A nanobody against a bacterial DUF4327 domain-containing protein

The starting design was a nanobody that sat with its CDR2 and CDR3 loops against a largely helical surface of its target, a bacterial DUF4327 domain-containing protein. The structures and changes in binding described here were all computed, and none was measured in an experiment.

The target sequence was: MNQQVIHPLARLQRQVRSLVERKLLKPSDSIWKIALLYGDDWAFLKQELLDYEFTMQDPVSELLLVERWDDEE

The starting nanobody was: QVQLQESGGGLVQAGGSLRLSCAASGHWSSILAIGWFRQAPGKEREFVGAIDLNDGETSYADSVKDRFTISRDNAKNTVYLEMNNLKPEDTAVYYCAARLGLTIDYSGPEKYNYWGQGTQVTVSS

Here is the predicted structure of the unmutated complex.
């Protein structure tokens, strides 16, 4: 099915990938570093990441390696 | 500080097309998104669409997707709203707005730090 539904973490990942490509963020930076950029959204996004088994100390590079964001299971 | 100016509004017959422009001055490189909103008389302001200037993604309200397209020209610090197959229901004052931070949901007007003055679009039947 060709739906245009974007998982919230897929949008986050794309935004973060662009920051790294623009050299505004290093792949080795921890996920905590992006919190201030998201402001009010961060509480929601942090919980989504925790549900996906990330920690805030994980490097951004681990976030960028995820190939599919899937809420099944 | 950022200032936004919309242009390109006017009167058009149903089925017609119009392109709105949102020109930004000030700290263009600080702007991470431009959103378009509209407000018809007696109605709440409603989200039309947005472009994320960091990664290039666009999003649209269901009522306008497939008819409206947002694009940008970085050399002119300008974002465009191309409106096709216009309907009388599209009649409204159209506003552009700028956000300095990232979000995964650009549809809330509270997400935006700066607003233009608006441009009137009137679609006659």
């Amino acid at each position: 099915m060709n739906q245009q539904v974007i998982h919230p973490l897929a949008r986050l990942q794309r935004q973060v990938r662009s920051l790294v490509e623009r050299k505004l963020l290093k792949p080795s930076d921890s996920i905590w570093k992006i919190a201030l950029l998201y402001g009010d959204d961060w509480a929601f996004l942090k919980q989504e990441l925790l549900d996906y088994e990330f920690t805030m100390q994980d490097p951004v590079s681990e976030l960028l390696l995820v190939e599919r964001w899937d809420d099944e299971e | 500080q950022v200032q936004l100016q919309e242009s390109g509004g006017g009167l058009v017959q149903a089925g017609g097309s119009l392109r709105l422009s949102c020109a930004a001055s000030g700290h263009w490189s600080s702007i991470l998104a431009i959103g378009w909103f509209r407000q018809a008389p007696g109605k709440e302001r409603e989200f039309v669409g947005a472009i994320d200037l960091n990664d290039g993604e666009t999003s649209y309200a269901d009522s306008v997707k497939d008819r409206f397209t947002i694009s940008r020209d970085n050399a002119k610090n300008t974002v465009y709203l191309e409106m096709n197959n216009l309907k009388p229901e599209d009649t409204a004052v159209y506003y552009c707005a700028a956000r300095l931070g990232l979000t995964i949901d650009y549809s809330g007007p509270e997400k935006y730090n700066y607003w233009g003055q608006g441009t009137q679009v009137t679609v006659s039947s």

Numbering runs sequentially along each chain, without an antibody scheme. In CDR2, the binder's D55 and E57 formed salt bridges with target R14, D52 hydrogen-bonded to target Q15, and N54 reached target Q15, L19 and R22. In CDR3, L102 lay against target Q15, L37 and Y38, while I104 nestled among target P8, R11, L12, F44 and L45. The binder's T103, Y106 and K111 added polar contacts around target Q15 and D41. Each mutant was made from, and compared with, the best design so far, which we will call the working design.

The first mutant, D52→Y + D55→T + E57→Q, came out far behind in the prediction. It removed the acidic side chains that had engaged target Q15 and R14. Losing negative charge beside an arginine was a plausible cause, but the mutant could not be placed reliably on the target, so its new contacts were unknown.

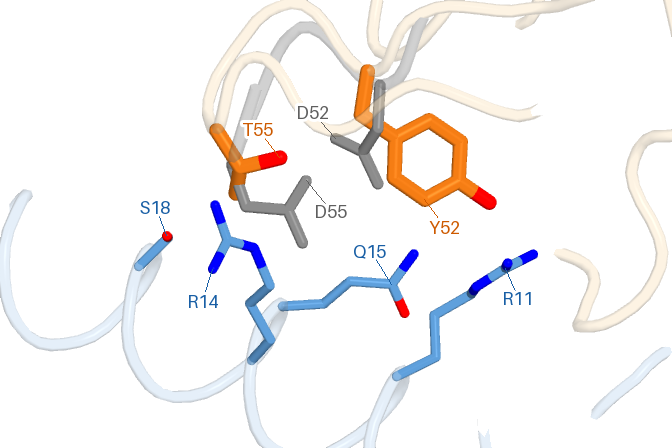
D55→T and D52→Y, laid onto the earlier pose near target R11, R14, Q15 and S18, with old side chains gray, new ones orange and target residues blue. These views use one predicted model apiece and draw its polar contacts as dashes; the discussion ignores those that don't recur across predictions.

E57→N + T103→E was predicted to be very harmful. The binder gave up the charge that had paired with target R14, and a threonine that had hydrogen-bonded to target D41 became an acid. No trustworthy complex emerged to show which change mattered.

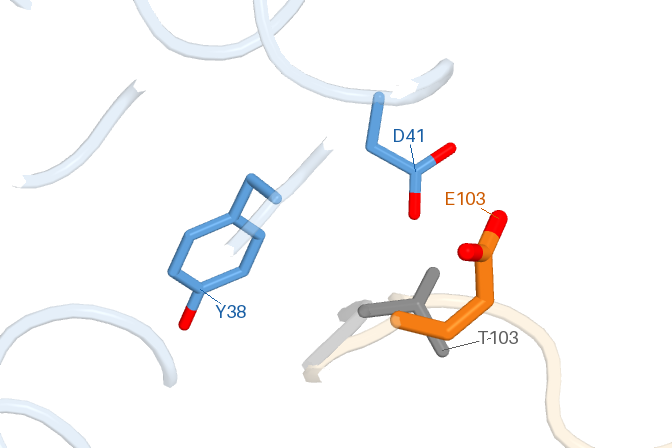
T103→E beside target Y38 and D41.

Next came D55→N + E57→D + I104→L, which fell far behind in the prediction. These conservative-looking mutations left the binding position uncertain. They neutralized one partner of target R14, shortened the other, and moved the branch point of the side chain resting among target P8, F44 and L45. Similar chemistry need not preserve reach or shape.

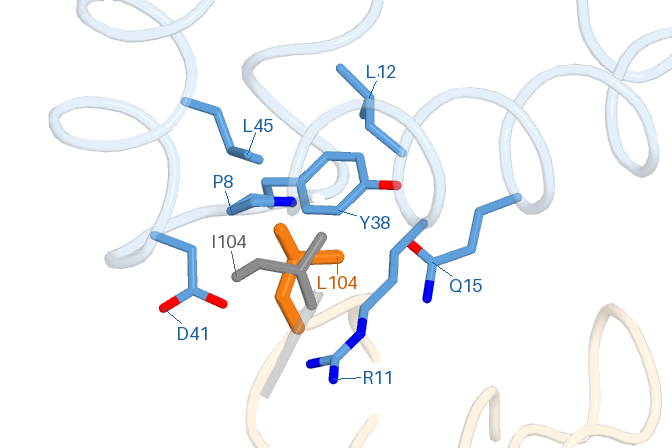
I104→L among target P8, R11, L12 and L45.

With R99→E + I104→F + D105→N, the predicted harm was again large, and no convincing arrangement was found. The binder's R99 had only grazed target L37 and Y38, as D105 had target D41, whereas I104 had been closely surrounded. An aromatic ring may have been too bulky there, although the charge changes could also have contributed.

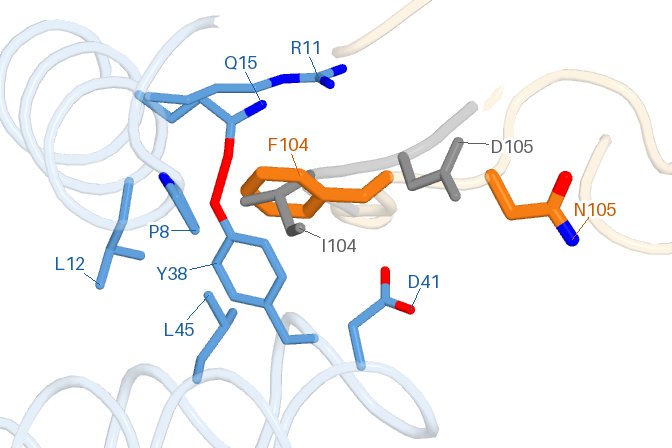
I104→F and D105→N near target P8, L12, D41 and L45.

G101→L + T103→E came out far behind as well, with no dependable predicted pose. The binder's G101 had just brushed target L37, and T103 had bonded to target Q15 and D41. Both positions grew at once, and the old contacts did not reveal what the loop failed to tolerate.

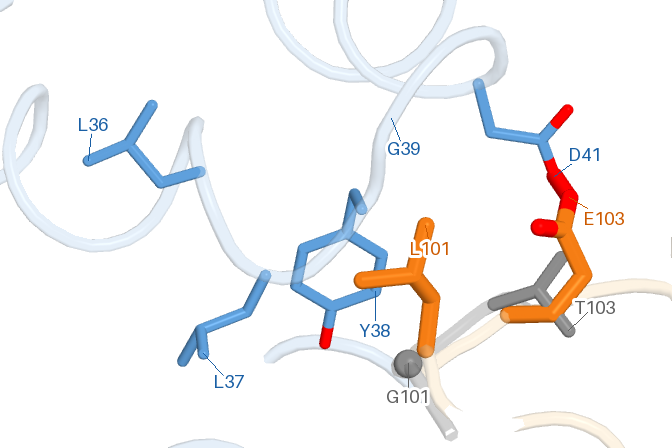
T103→E and G101→L alongside target L36, L37, Y38, G39 and D41.

L32→F + G101→L came out ahead in the prediction and became the working design. The new leucine rested against target L37, which glycine had scarcely reached. Binder position 32 in CDR1, previously without a steady contact, now lightly touched target L19 and L37, and the binder's L102 gained packing against target L19. Fuller coverage of this hydrophobic patch probably explained the gain, though the credit belonged to the pair.

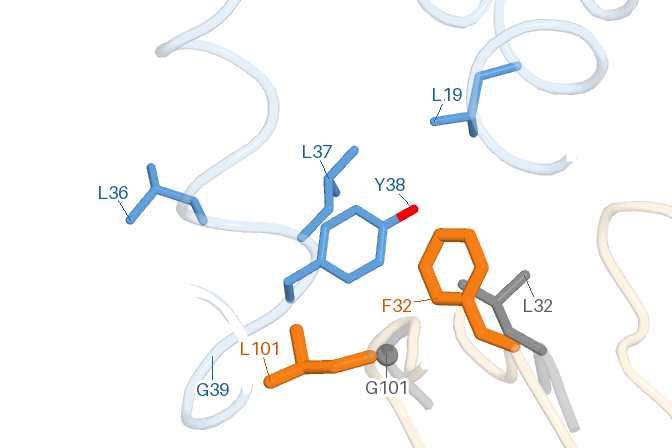
G101→L and L32→F near target L19, L37 and Y38.

D52→N + D55→L + Y106→G was predicted to do great harm. In the working design, the binder's D52 and D55 both formed salt bridges with target R11, and Y106 hydrogen-bonded to target R11 and Q15. The mutant had no clear placement, plausibly because removing those charges and the tyrosine side chain dismantled this polar network.

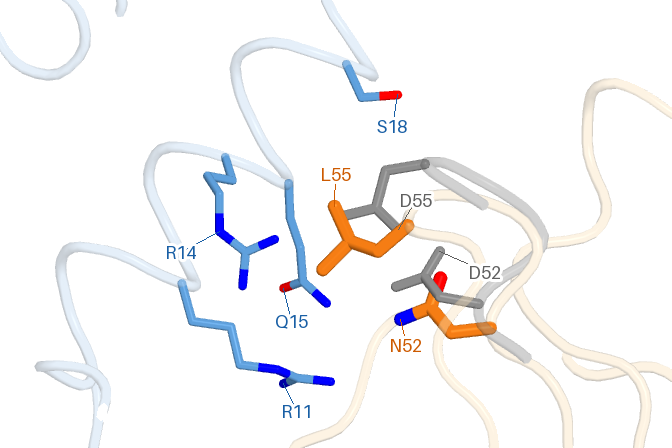
D55→L and D52→N near target R11, R14, Q15 and S18.

The prediction put E57→N + T58→L + T103→E far ahead, and all three mutations were carried forward. The binder's N57 stayed against target R11 but lost the salt bridge to R14, while L58 came just within reach of target Q3. E103 kept the backbone hydrogen bond to target Q15, lay along target G39, D40 and D41, and hydrogen-bonded to the backbone of D40 and D41. A carboxylate can accept hydrogen bonds from backbone amides, which may have outweighed the nearby like charges. Elsewhere, binder F32 settled against target L19 and binder L101 spread onto target Y38 and G39, while hydrogen bonds from binder N54 to target S18 and from binder R99 to target Y38 disappeared.

Recall that T103→E had fared badly earlier, both with E57→N and with G101→L. Its value apparently depended on context, perhaps on F32 and L101 together seating the loop, though a role for L58 could not be excluded.

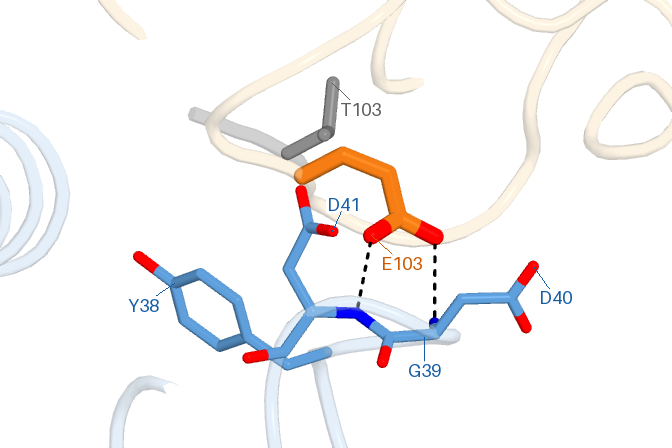
T103→E beside target Y38, G39, D40 and D41.

D55→R + L101→R + E103→P landed far behind in the prediction and yielded no reliable complex. Positive charge replaced both the partner of target R11 and the leucine covering target L37 and Y38. Proline removed the carboxylate beside the target's D40 and D41 backbone and restricted the loop's shape. Any of these could have been responsible.

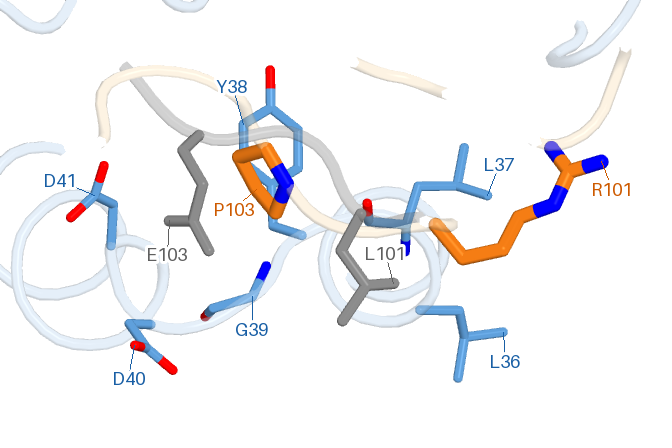
L101→R and E103→P, laid onto the earlier pose near target L37, Y38, G39, D40 and D41.

D55→T + D105→V was predicted to be strongly harmful, and its pose remained unresolved. Threonine could not replace the salt bridge from binder D55 to target R11. Binder D105 had bonded to target D41 through its backbone, so any cost of valine may have been indirect, through loop shape.

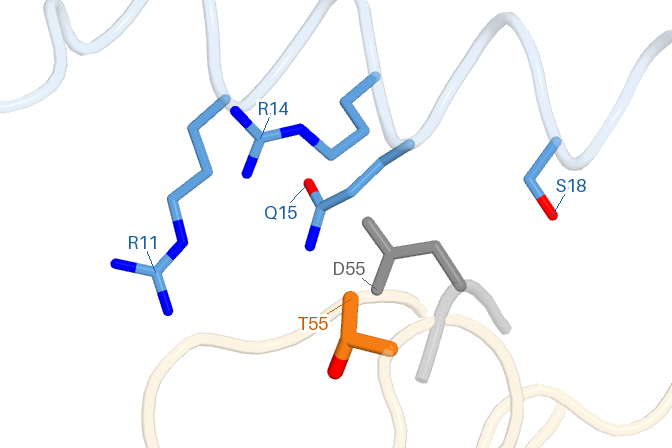
D55→T near target R11, R14, Q15 and S18.

S29→D + G56→S + N113→D was predicted to be helpful, and this mutant became the working design. None of these binder positions touched the target steadily before or after, so their contacts did not explain the gain.

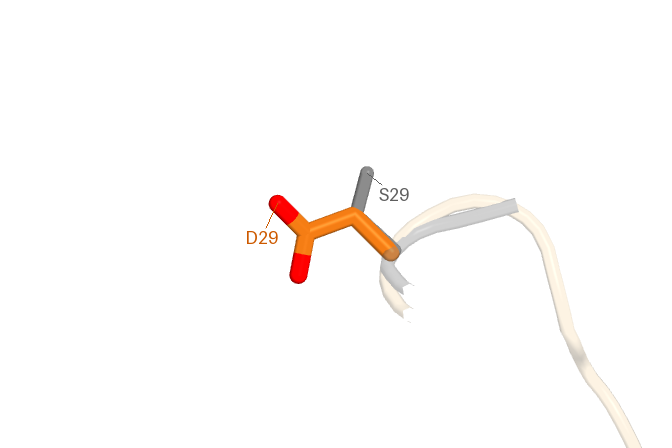
S29→D, with no target residue close enough to be drawn.

D55→S + L102→W trailed far behind in the prediction. By now, binder D55 formed salt bridges with both R11 and R14 of the target. Binder L102 lay against target L19, L37 and Y38 while pairing backbone to backbone with L37 and G39. The mutant found no credible fit, perhaps because serine lost the charge, because tryptophan crowded that close approach, or both.

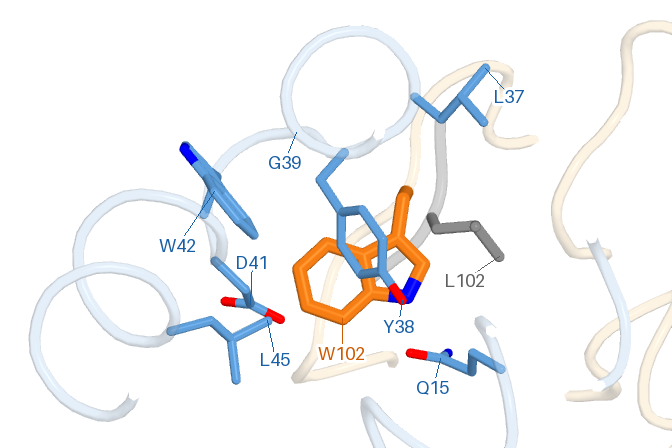
L102→W, laid onto the earlier pose among target Q15, L37, Y38 and G39.

For L102→F + D105→H + K111→R, the predicted effect was severely harmful, with no well-defined complex. Phenylalanine kept the hydrophobic character of binder L102, and arginine kept the charge with which K111 had paired with target D41, but both changed shape. Histidine also replaced a residue whose backbone had bonded to target D41. Geometry may have mattered here as much as chemical class.

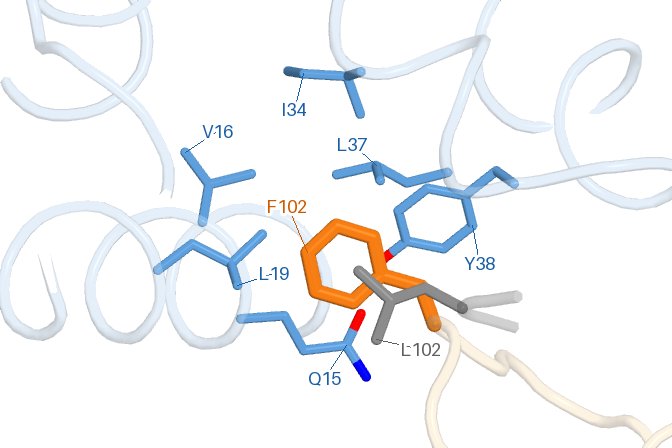
L102→F among target Q15, L19, L37 and Y38.

N57→D + L101→G came out far behind in the prediction. Here the new contacts could be read. Binder D57 gained salt bridges with target R11 and R14, but G101 merely skimmed target L37, where leucine had covered L37, Y38 and G39. Binder F32 also lost its packing against target L19, and binder R99 its salt bridge with target D40. The added charge pairs apparently could not make up for that wider loosening.

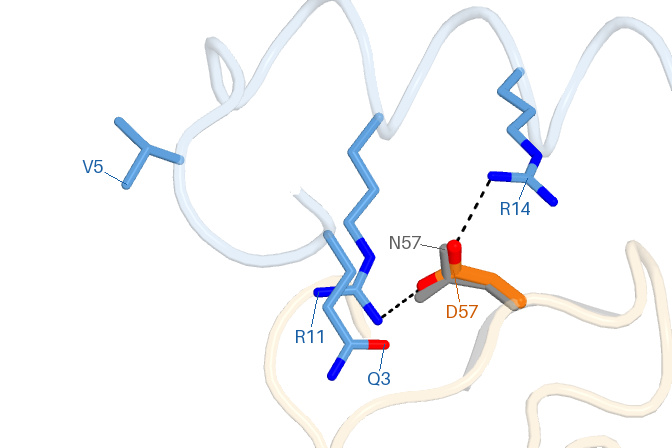
N57→D near target Q3, V5, R11 and R14.

L101→Y + L102→R was predicted to be highly harmful. Together these binder leucines had covered target L19, L37, Y38 and G39. A larger ring and a charged side chain probably suited that mostly nonpolar surface poorly, although the modelled placement was too uncertain to show it.

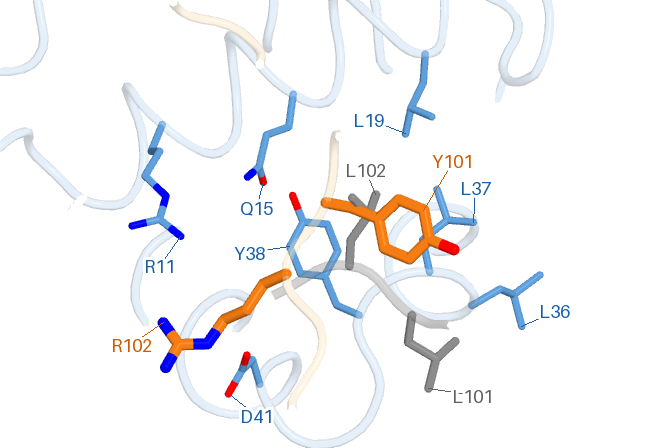
L102→R and L101→Y near target Q15, L19, L37 and Y38.

The prediction left F32→K + I104→K far behind, without a settled pose. Binder F32 had leaned on target L19, and I104 on target P8, R11, D41, F44 and L45. Taking a lysine's charge out of water is costly, which could have counted against either mutation.

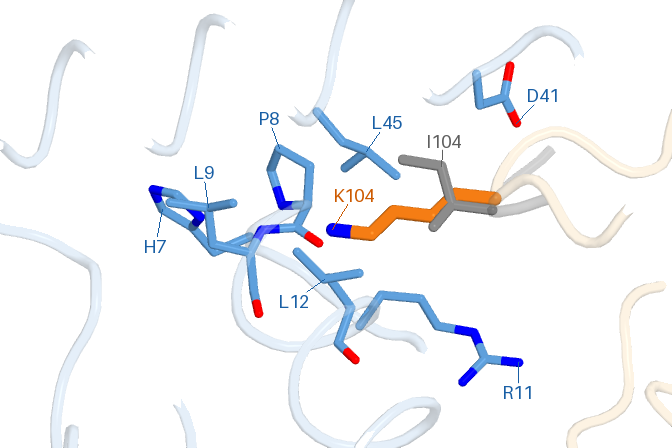
I104→K, laid onto the earlier pose among target P8, R11, L12, D41 and L45.

D55→Q + R99→K was predicted to be very harmful and gave no dependable structure. Glutamine lacked the charge with which binder D55 had engaged target R11 and R14. Lysine stayed positive but might not have reproduced the salt bridge from binder R99 to target D40.

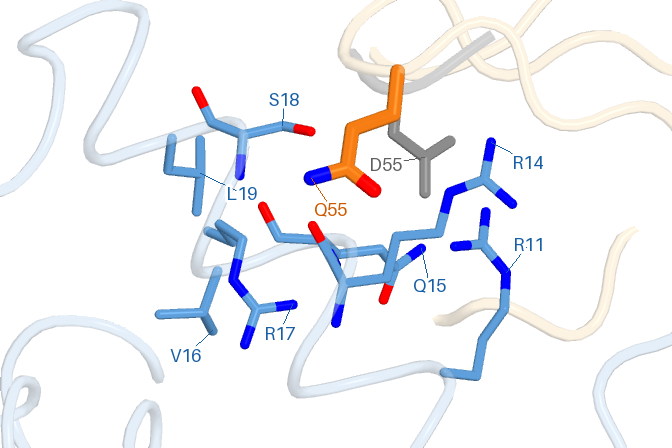
D55→Q, laid onto the earlier pose near target R11, R14, Q15 and S18.

The best design overall therefore carried S29→D + L32→F + G56→S + E57→N + T58→L + G101→L + T103→E + N113→D. It came out far ahead of the start in the prediction, with a confidently modelled interface.

Its sequence was: QVQLQESGGGLVQAGGSLRLSCAASGHWDSIFAIGWFRQAPGKEREFVGAIDLNDSNLSYADSVKDRFTISRDNAKNTVYLEMNNLKPEDTAVYYCAARLLLEIDYSGPEKYDYWGQGTQVTVSS

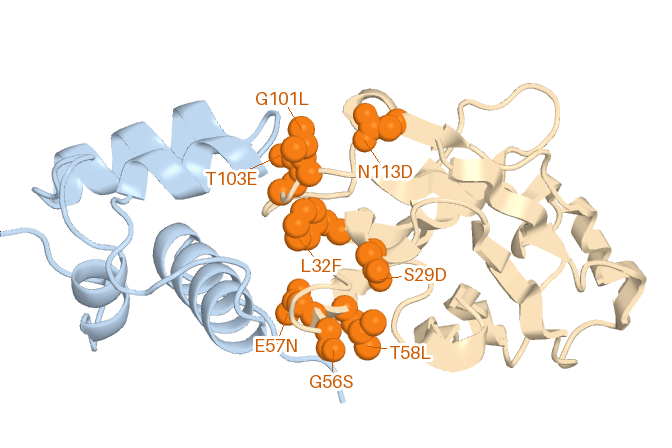
The whole final complex, with the target pale blue, the binder pale orange and side chains that differ from the start as orange spheres.

So what did this target want from a binder? The predictions favored a hydrophobic centre, with binder F32, L101 and L102 covering the patch around target L19, L37 and Y38, and isoleucine at binder position 104 against target P8, F44 and L45. In that setting they favored glutamate at 103, bonded to the backbone of target D40 and D41, with the binder's positive R99 and K111 pairing with those acids. In CDR2, they favored aspartates at 52 and 55 facing the target's R11 and R14 region, and retained N54 beside target Q15, L19 and R22. A neutral asparagine sufficed at binder position 57.

The predictions went against every mutant that removed the binder's charge at 55, put an aromatic or positive side chain at 101, 102 or 104, or returned 101 to glycine. Because mutations always came in groups, these were patterns and not verdicts on single residues. Overall, the predictions favored keeping well-fitted hydrophobic packing, even over an alternative that offered new salt bridges.